This site poses a problem of mixed chemistry. Greasy side chains lie among aspartates and other polar groups, across helices and loops, so a binder has to cover the nonpolar surface without leaving the charges beside it short of partners. The target is the plasmid maintenance system killer protein from Pseudomonadota, possibly one domain of it, and the binder is a 115-residue nanobody.

Target sequence: MIISTRGKLAAGAIQDRYGKRFPSDLIKRTRAMLSALDAAVVLEDLRFPPGNHLEALSGNRAGQHSVRLNGQWRICFIWTDQGPAEVEIIDYH

Starting nanobody: QLQLVESGGGLVQAGGSMRLSCAASRNIDDSVVGWHRQAPGKQRELVAKIFDDRPASADSVKGRFTISRDNTKNTVYLQMNSLKVEDTAVYYCAAFEPRGFKRYWGQGTQVTVSS

Co-folded model of the target and the binder:
């Protein structure tokens, strides 16, 4: 289960709230991905389907992982034994 | 609606074992089910979870606590071995339905580990 969020987009999205700044064409995929994050028991659960593009991040985001919403947008998070933490929806272009 | 009822808590000596049960009021096969605990003055923490018969335990209890489920009885168990005084807490059963974003909690059962 998701234990914390970062930023307004993720805080809204986990309550099924999407403001006008949220890309409307991503809402369905965002719901599905947040549901998968909540259901994940181990990090490897998120590797399927392969279109998730589960990726360990580096640099100033070392210790985080991401899954893709589309070619530009991602969900970033820290995987913990308590659940996904600091879940953040970002424009990664 | 989903009701969760914990049982099996009580007093146990350090090094002992205890098994907690969580009975669900309906089928929970599609839910993530977990055991959480809260010691006095501390935040509630996850100790173990199970989904689709794949269990995981938190680092603080790994190798000592095992979560399991009996789908025929809509019941989830926490087997606690090698108990320590620091395991003293109220233990809560929780279920999460991912599609509905719903979380359900039991009332909690006290576990007290004495030295």
């Amino acid at each position: 289960m998701i234990i914390s969020t970062r930023g307004k987009l993720a805080a809204g999205a986990i309550q099924d709230r999407y403001g006008k700044r949220f890309p409307s064409d991503l809402i369905k995929r965002t719901r599905a991905m947040l549901s998968a994050l909540d259901a994940a028991v181990v990090l490897e659960d998120l590797r399927f389907p392969p279109g998730n593009h589960l990726e360990a991040l580096s640099g100033n985001r070392a210790g985080q992982h991401s899954v893709r919403l589309n070619g530009q947008w991602r969900i970033c998070f820290i995987w913990t034994d308590q659940g996904p933490a600091e879940v953040e929806i970002i424009d990664y272009h | 609606q989903l009701q969760l009822v914990e049982s099996g808590g009580g007093l146990v000596q350090a090094g002992g074992s205890m098994r907690l049960s969580c009975a669900a009021s309906r089928n929970i096969d599609d839910s993530v089910v977990g055991w959480h605990r809260q010691a006095p003055g501390k935040q509630r923490e996850l100790v173990a979870k199970i989904f689709d018969d794949r269990p995981a335990s938190a680092d603080s209890v790994k190798g000592r606590f095992t979560i399991s489920r009996d789908n025929t009885k809509n019941t989830v168990y926490l087997q606690m071995n090698s108990l320590k005084v620091e395991d003293t807490a109220v233990y809560y059963c929780a279920a999460f339905e991912p599609r509905g974003f719903k979380r359900y909690w039991g009332q909690g059962t006290q576990v007290t580990v004495s030295s």

All structures and effects on binding described here are computed predictions, not laboratory measurements. Residues are numbered sequentially along each chain, without an antibody numbering scheme.

The starting design is the first lead. Its CDR3 lies against the target's Met1 and the helix from Leu34 to Ala39, while its CDR2 meets target residues Ala40, Val41, Asp45 and Asp81.

## Mutant 1: Tyrosines in CDR2

Do F51Y and A58Y make this a better or a worse binder? A far worse one, by prediction.

In the lead, Phe51 rests on the target's Ala39 and Val41, and Ala58 grazes its Asp81 and Gln82. The mutant cannot be placed reliably, so its contacts are unknown. A hydroxyl may be unwelcome beside the nonpolar patch, or a ring too bulky at position 58.

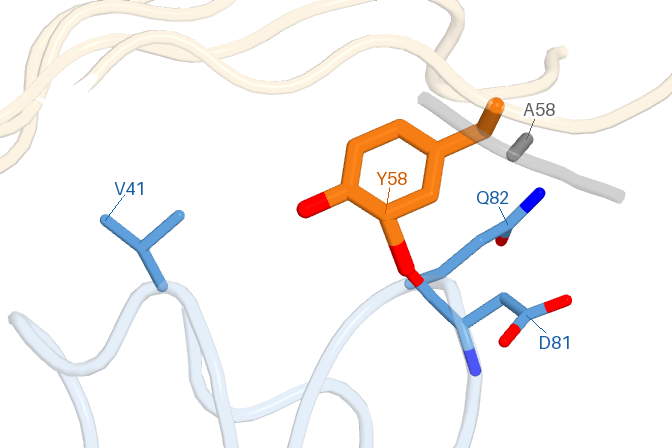
A58Y beside target Val41, Asp81 and Gln82, with the old side chain gray, the new one orange and target residues blue. Here and below, any dashes link polar atoms that lie close in one sampled model; some don't hold up in repeat predictions, and the text doesn't count them.

## Mutant 2: Positions 54, 58 and 96

What would you expect from R54E, A58N and F96N? Expect much weaker binding.

The binder's Arg54 forms a salt bridge with target Asp45, and Phe96 covers target Met1 and Asp38. No dependable complex emerges for the mutant. Glutamate would put like charges together and asparagine offers less packing surface, but neither effect is isolated.

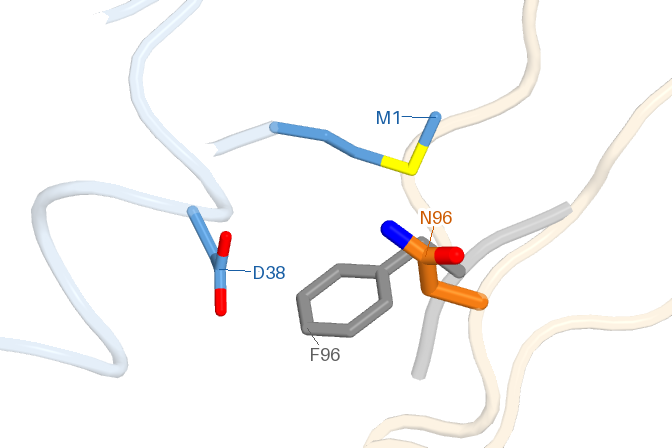
F96N near target Met1 and Asp38, with the mutant overlaid on the lead's pose.

## Mutant 3: Along CDR3

With P98V, R99T and R103K, would you call the binder stronger or weaker? Weaker, as modelled.

Pro98 sits against target Ser35 and Ala39, hydrogen-bonding to the serine through its backbone, while Arg99 only brushes that serine. Arg103 touches target Met1 and pairs with Asp38. The mutant's placement is uncertain, leaving the cause open.

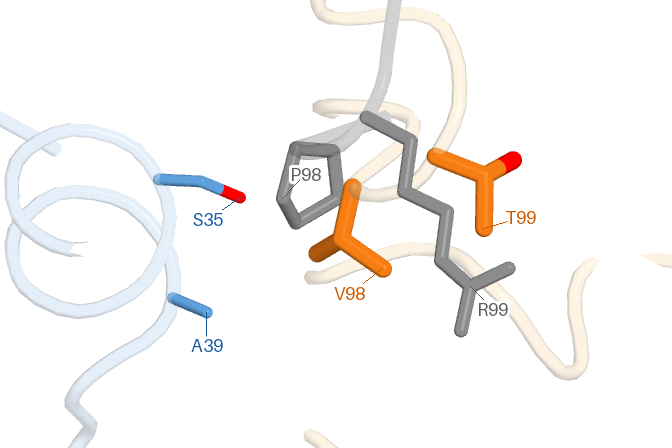
P98V and R99T near target Ser35 and Ala39, overlaid on the lead's pose.

## Mutant 4: Positions 51, 55 and 101

What do F51E, P55T and F101I do to the strength of the complex? They are predicted to weaken it greatly.

Phe51 covers the target's Ala39 and Val41, Pro55 skims that valine, and Phe101 leans on target Leu34. No trustworthy arrangement is found afterwards. Removing both rings and adding a negative charge near an acidic surface are plausible costs.

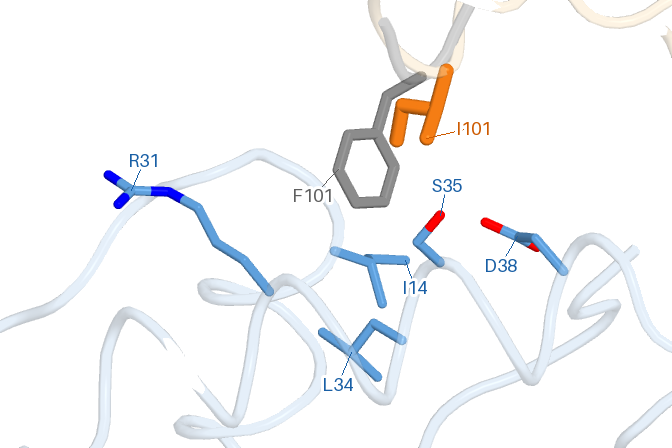
F101I among target Ile14, Arg31, Leu34, Ser35 and Asp38, overlaid on the lead's pose.

## Mutant 5: Positions 49, 99 and 101

Does the K49F, R99L, F101T mutant bind less well than the current lead? Yes, far less well in the prediction.

Lys49 hydrogen-bonds to the backbone of target Ala40 and lies along Val41. Phenylalanine cannot supply that bond, and threonine offers target Leu34 less surface than Phe101 does. Arg99 has little contact to lose. With no settled pose for the mutant, these explanations remain inferences.

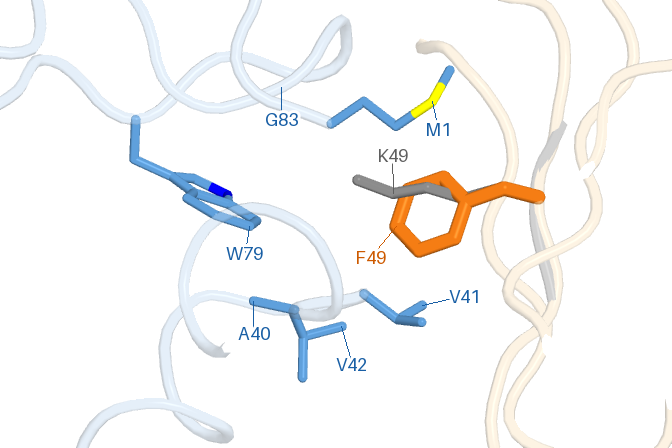
K49F near target Met1, Ala40, Val41 and Trp79, overlaid on the lead's pose.

## Mutant 6: Moving an arginine

Would you judge the binder better or worse with R54N and A58R? Much worse, according to the prediction.

Arginine at 58 might seem a natural partner for target Asp81, which Ala58 hardly reaches, but asparagine at 54 cannot keep the salt bridge to target Asp45. The mutant finds no clear position, so nothing shows that a new ion pair replaces the old.

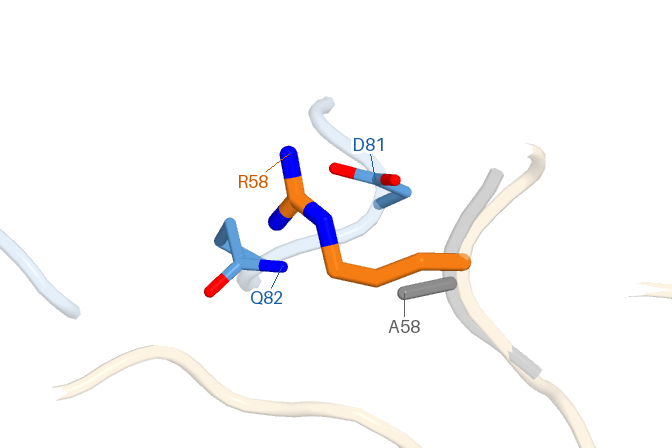
A58R beside target Asp81 and Gln82, overlaid on the lead's pose.

## Mutant 7: Positions 55, 57 and 103

What would you expect if P55T, S57H and R103Y were applied? Expect much stronger binding. All three carry forward in the new lead.

Tyr103 gives up arginine's salt bridge to target Asp38, instead lying against that residue and hydrogen-bonding to it while still touching target Met1. Thr55 skims target Val42 as well as Val41, and His57 just reaches target Asp81, where serine had no steady contact.

Elsewhere, Arg54 settles onto target Val41 and Asp45, Phe96 shifts from target Met1 to Ser35, and Phe51 and Pro98 lose some packing. Tyrosine's ring and hydroxyl plausibly suit this mixed surface, though the gain belongs to the whole set.

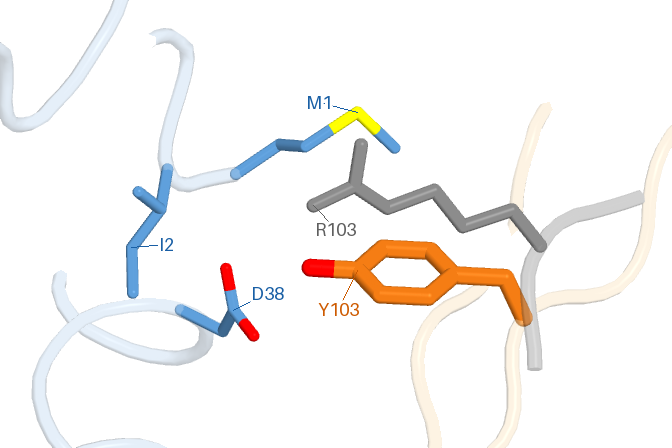
R103Y with target Met1, Ile2 and Asp38.

## Mutant 8: Small polar side chains

If R54N, A56S and P98N were made, would the binder be stronger or weaker? Far weaker, as computed.

In the current lead, Arg54 pairs with target Asp45 and joins Ala56 against target Val41, while Pro98 meets target Ser35 and Ala39. The mutant has no reliable pose. Every mutant lacking Arg54 has fared badly, which suggests it matters, although it never changes alone.

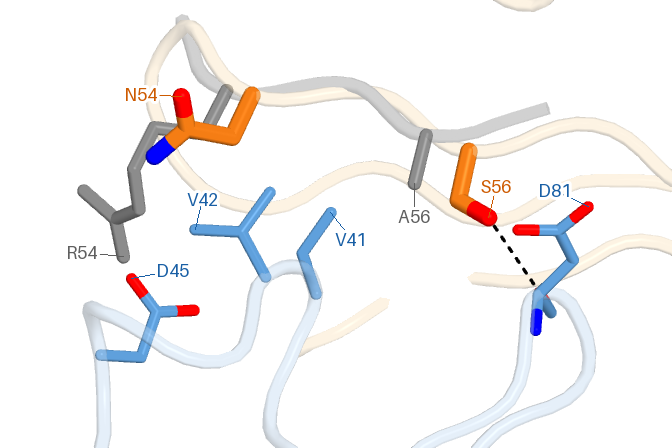
R54N and A56S near target Val41, Val42, Asp45 and Asp81.

## Mutant 9: Positions 96, 98 and 101

What do F96K, P98A and F101L do to the complex? They strengthen it in the prediction, and this mutant becomes the lead.

Lys96 keeps phenylalanine's contact with target Asp38 and Ala39 and now hydrogen-bonds to Ser35. Leu101 lies against target Ile14 and Asp38, whereas the ring met Leu34 and Ser35. Ala98 loses proline's hold on target Ser35 and Ala39, but the binder's Gly100 gains a backbone bond to that serine. Lysine may fit because it combines a greasy stem with a positive tip near an aspartate.

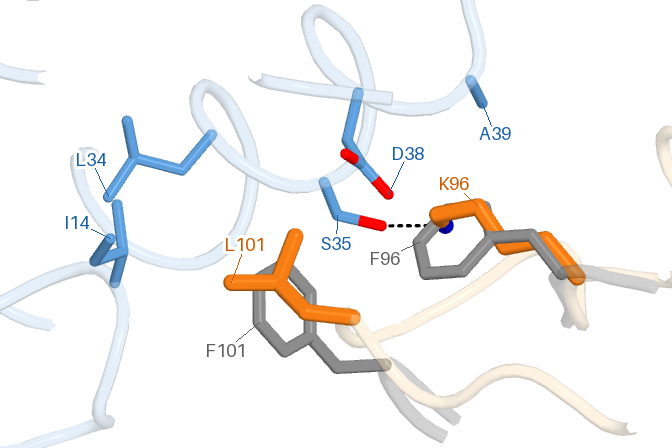
F101L and F96K with target Ile14, Leu34, Ser35, Asp38 and Ala39.

## Mutant 10: Nonpolar exchanges

Does adding V32I, F51W and L101M leave the nanobody binding less well? Yes, predicted binding falls sharply.

The binder's Val32 rests on target Ala39, Phe51 now only grazes target Val41, and Leu101 fits against target Ile14 and Asp38. Each replacement is larger or longer, so crowding is possible, but the mutant's structure is too uncertain to confirm it.

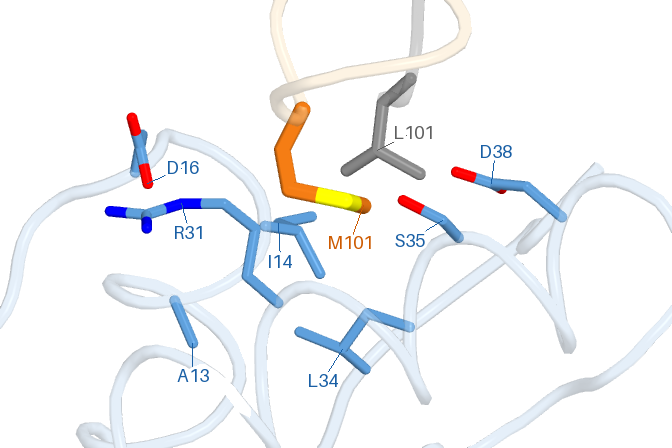
L101M among target residues including Ile14, Leu34, Ser35 and Asp38.

## Mutant 11: Branched side chains

Do R99T and L101I give a better or a worse binder? A worse one, as modelled.

Thr99 brushes target Ser35 just as arginine does. Ile101, however, loses leucine's packing on target Ile14 and Asp38 and only skims Asp16 and Ser35. Lys96 gains a bond to the backbone of target Ser35 but leaves Ala39. Isoleucine branches nearer the backbone than leucine, which may be a poorer shape here.

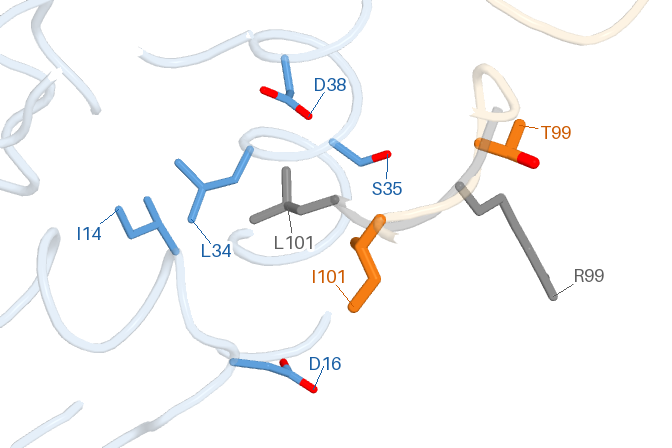
L101I and R99T with target Ile14, Asp16, Leu34, Ser35 and Asp38.

## Mutant 12: Positions 49 and 55

What should you expect from K49M and T55F? Expect far weaker binding.

Methionine resembles lysine's stem but lacks the amine for the bond to target Ala40. Phenylalanine adds bulk where Thr55 lightly meets target Val41 and Val42. Either could be responsible, and the complex cannot be modelled with confidence.

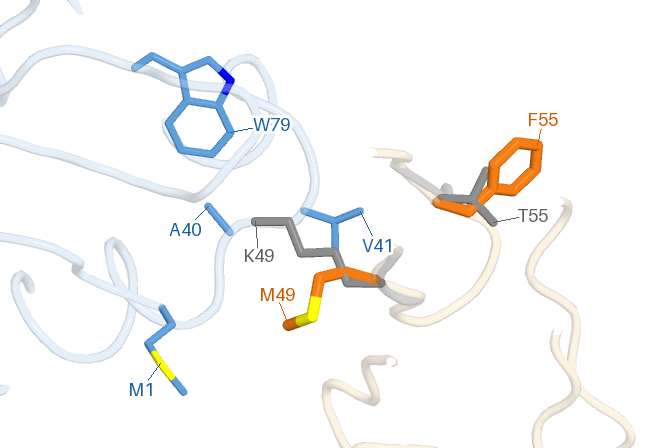
K49M and T55F near target Met1, Ala40, Val41 and Trp79, overlaid on the lead's pose.

## Mutant 13: The CDR2 alanines

Would you call the binder stronger or weaker after A56M and A58N? Much weaker, by prediction.

Ala56 sits against target Val41, which Met56 scarcely touches. Asn58 presses closer to target Asp81 than alanine does, while the binder's Asp59 loses its packing there. Lys96 leaves target Ala39 but gains a salt bridge to Asp38, and Tyr103 bonds to the backbone of target Met1. These polar gains apparently cannot offset a disturbed fit.

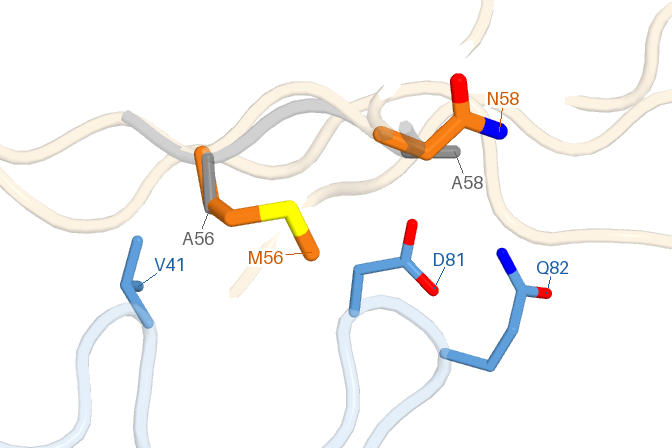
A56M and A58N with target Val41, Asp81 and Gln82.

## Mutant 14: Positions 56 and 96

How do A56F and K96Q affect the strength of the complex? They are computed to weaken it severely.

A ring may not fit where Ala56 meets target Val41. Glutamine could still hydrogen-bond to target Ser35, as Lys96 does, but brings no positive charge to the nearby Asp38. No convincing pose is available to separate these ideas.

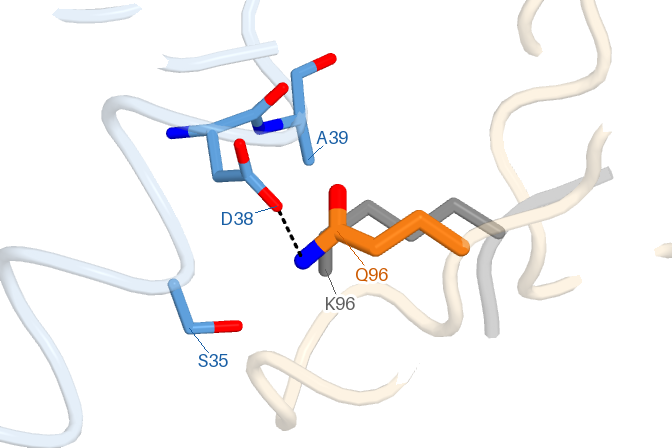
K96Q beside target Ser35, Asp38 and Ala39.

## Mutant 15: Across the CDRs

Does the V32Y, I50L, L101T mutant bind less well than the current lead? Yes, much less well, as modelled.

Tyr32 loses valine's contact with target Ala39, and Thr101 loses leucine's with target Ile14 and Asp38. Position 50 stays at the fringe of target Val41. Lys96 pairs with target Asp38 but slips off Ala39, and both it and Gly100 lose their bonds to target Ser35. CDR3 seems to loosen, perhaps for want of the leucine.

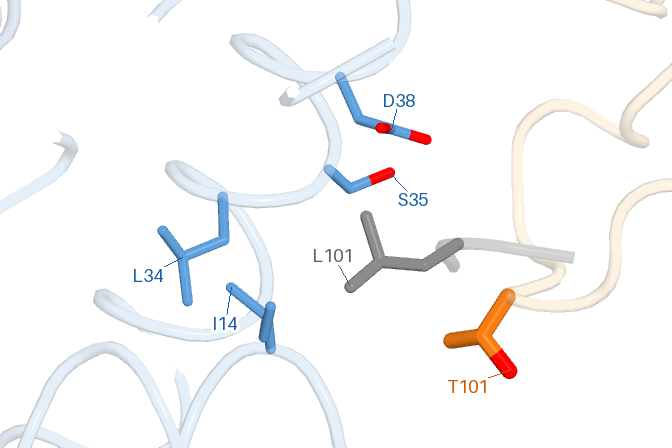
L101T with target Ile14, Leu34, Ser35 and Asp38.

## Mutant 16: Neighbours in CDR3

Can you assess whether A98P and R99T make a better or a worse binder? A better one, by prediction, and both join the lead.

Ala98 and Arg99 each brush target Ser35, whereas neither replacement steadily touches the target. The binder's framework His36 gains contact with target Met1. Local contacts do not explain the improvement, though proline might steady the loop. R99T also appears in mutants 3 and 11, a reminder that a losing combination does not condemn each member.

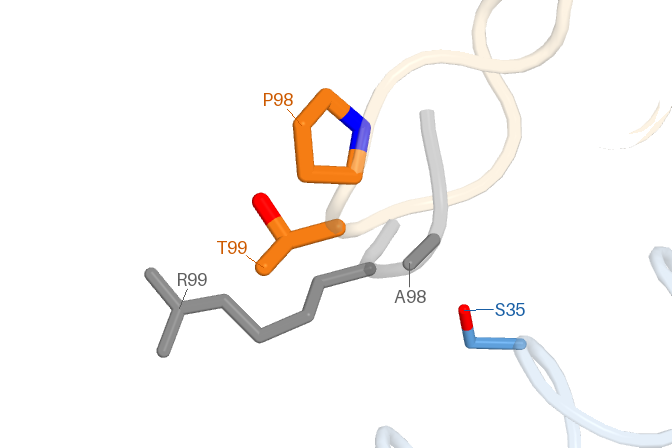
A98P and R99T near target Ser35.

## Mutant 17: Positions 32 and 55

What would you expect of V32Y with T55M? Expect weaker binding.

Here Tyr32 keeps valine's contact with target Ala39, and Met55, like threonine, only skims target Val41 and Val42. Phe51 gains contact with target Ala39, but Tyr103 loses a bond to the backbone of target Asp38. Added bulk may nudge the interface, though the contacts offer only a partial explanation.

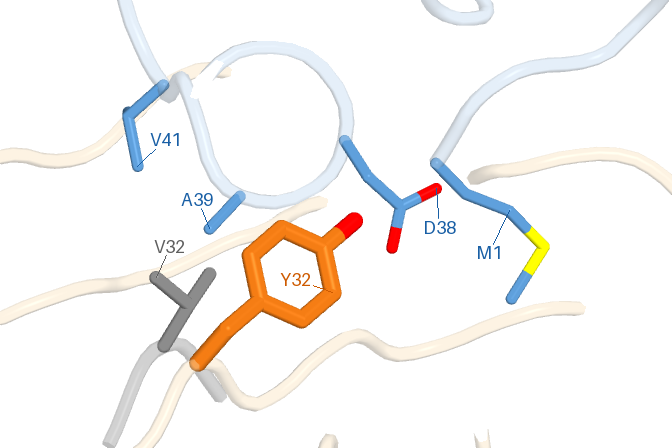
V32Y with target Met1, Asp38, Ala39 and Val41.

## Mutant 18: Positions 49, 96 and 99

If K49I, K96I and T99Q were made, would the result be stronger or weaker? Far weaker, in the prediction.

Lys49 bonds to target Ala40, and Lys96 now both bonds to target Ser35 and pairs with Asp38. Isoleucine's side chain can do none of this. Since Thr99 has no steady contact, the lysines are the likelier loss, although the mutant's placement is unresolved.

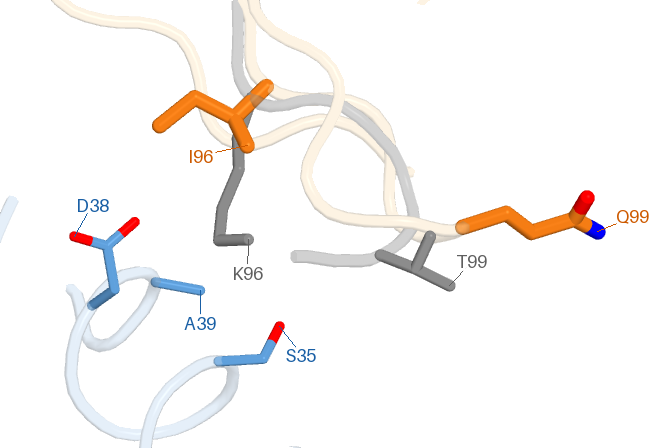
K96I and T99Q near target Ser35, Asp38 and Ala39, overlaid on the lead's pose.

## Mutant 19: Positions 51, 57 and 102

What do F51N, H57Y and K102P do to the complex? They greatly reduce its predicted strength.

Before and after, position 51 grazes target Val41, position 57 grazes target Asp81, and position 102 makes no steady contact. Leu101 loses its packing on target Asp38, which hardly explains so large a fall. Proline may distort the neighbouring backbone.

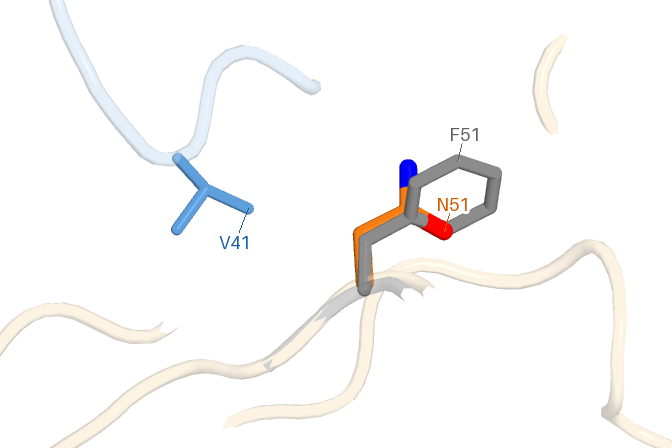
F51N beside target Val41.

## The resulting design

The best design overall is mutant 16: QLQLVESGGGLVQAGGSMRLSCAASRNIDDSVVGWHRQAPGKQRELVAKIFDDRTAHADSVKGRFTISRDNTKNTVYLQMNSLKVEDTAVYYCAAKEPTGLKYYWGQGTQVTVSS

It carries P55T, S57H, F96K, R99T, F101L and R103Y, with position 98 back at its original proline. Its interface is modelled with confidence, and it is predicted to bind far better than the start.

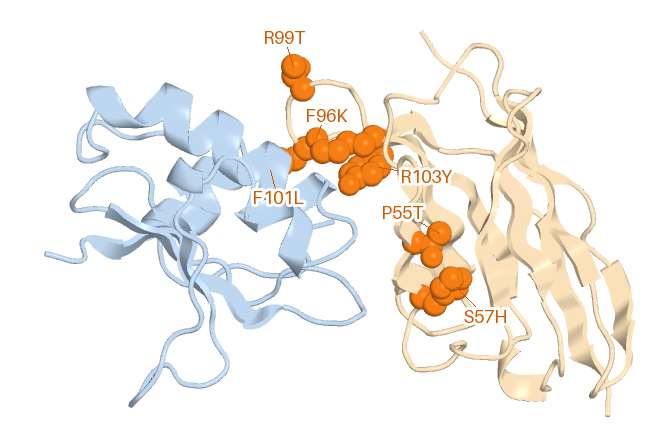
The whole final complex, with the target pale blue, the binder pale orange and side chains that differ from the start as orange spheres.

## What this target wants

The predictions favor side chains that pack and make polar bonds at once. In CDR3, these are Lys96, spanning target Ser35, Asp38 and Ala39, and Tyr103, covering target Met1 and bonding to Asp38. Beside them, Leu101 supplies a nonpolar fit against target Ile14, Leu34 and Asp38.

In CDR2, they favor keeping Lys49 for the backbone of target Ala40, Arg54 for target Asp45 and a small Ala56, all gathered around target Val41. The binder's Val32 covers target Ala39, and its Asp59 bonds through the backbone to target Asp81 despite their like charges. The framework contributes too, with His36 and Trp105 on target Met1 and Leu46 on target Gln82.

Because substitutions always come in groups, each single preference is an inference. With that caution, the predictions argue against removing the positive side chains at binder positions 49, 54 and 96, enlarging 32, 56 or 58, replacing Phe51, or putting isoleucine, threonine or methionine at 101. They also suggest that an extra salt bridge is a poor trade for lost packing.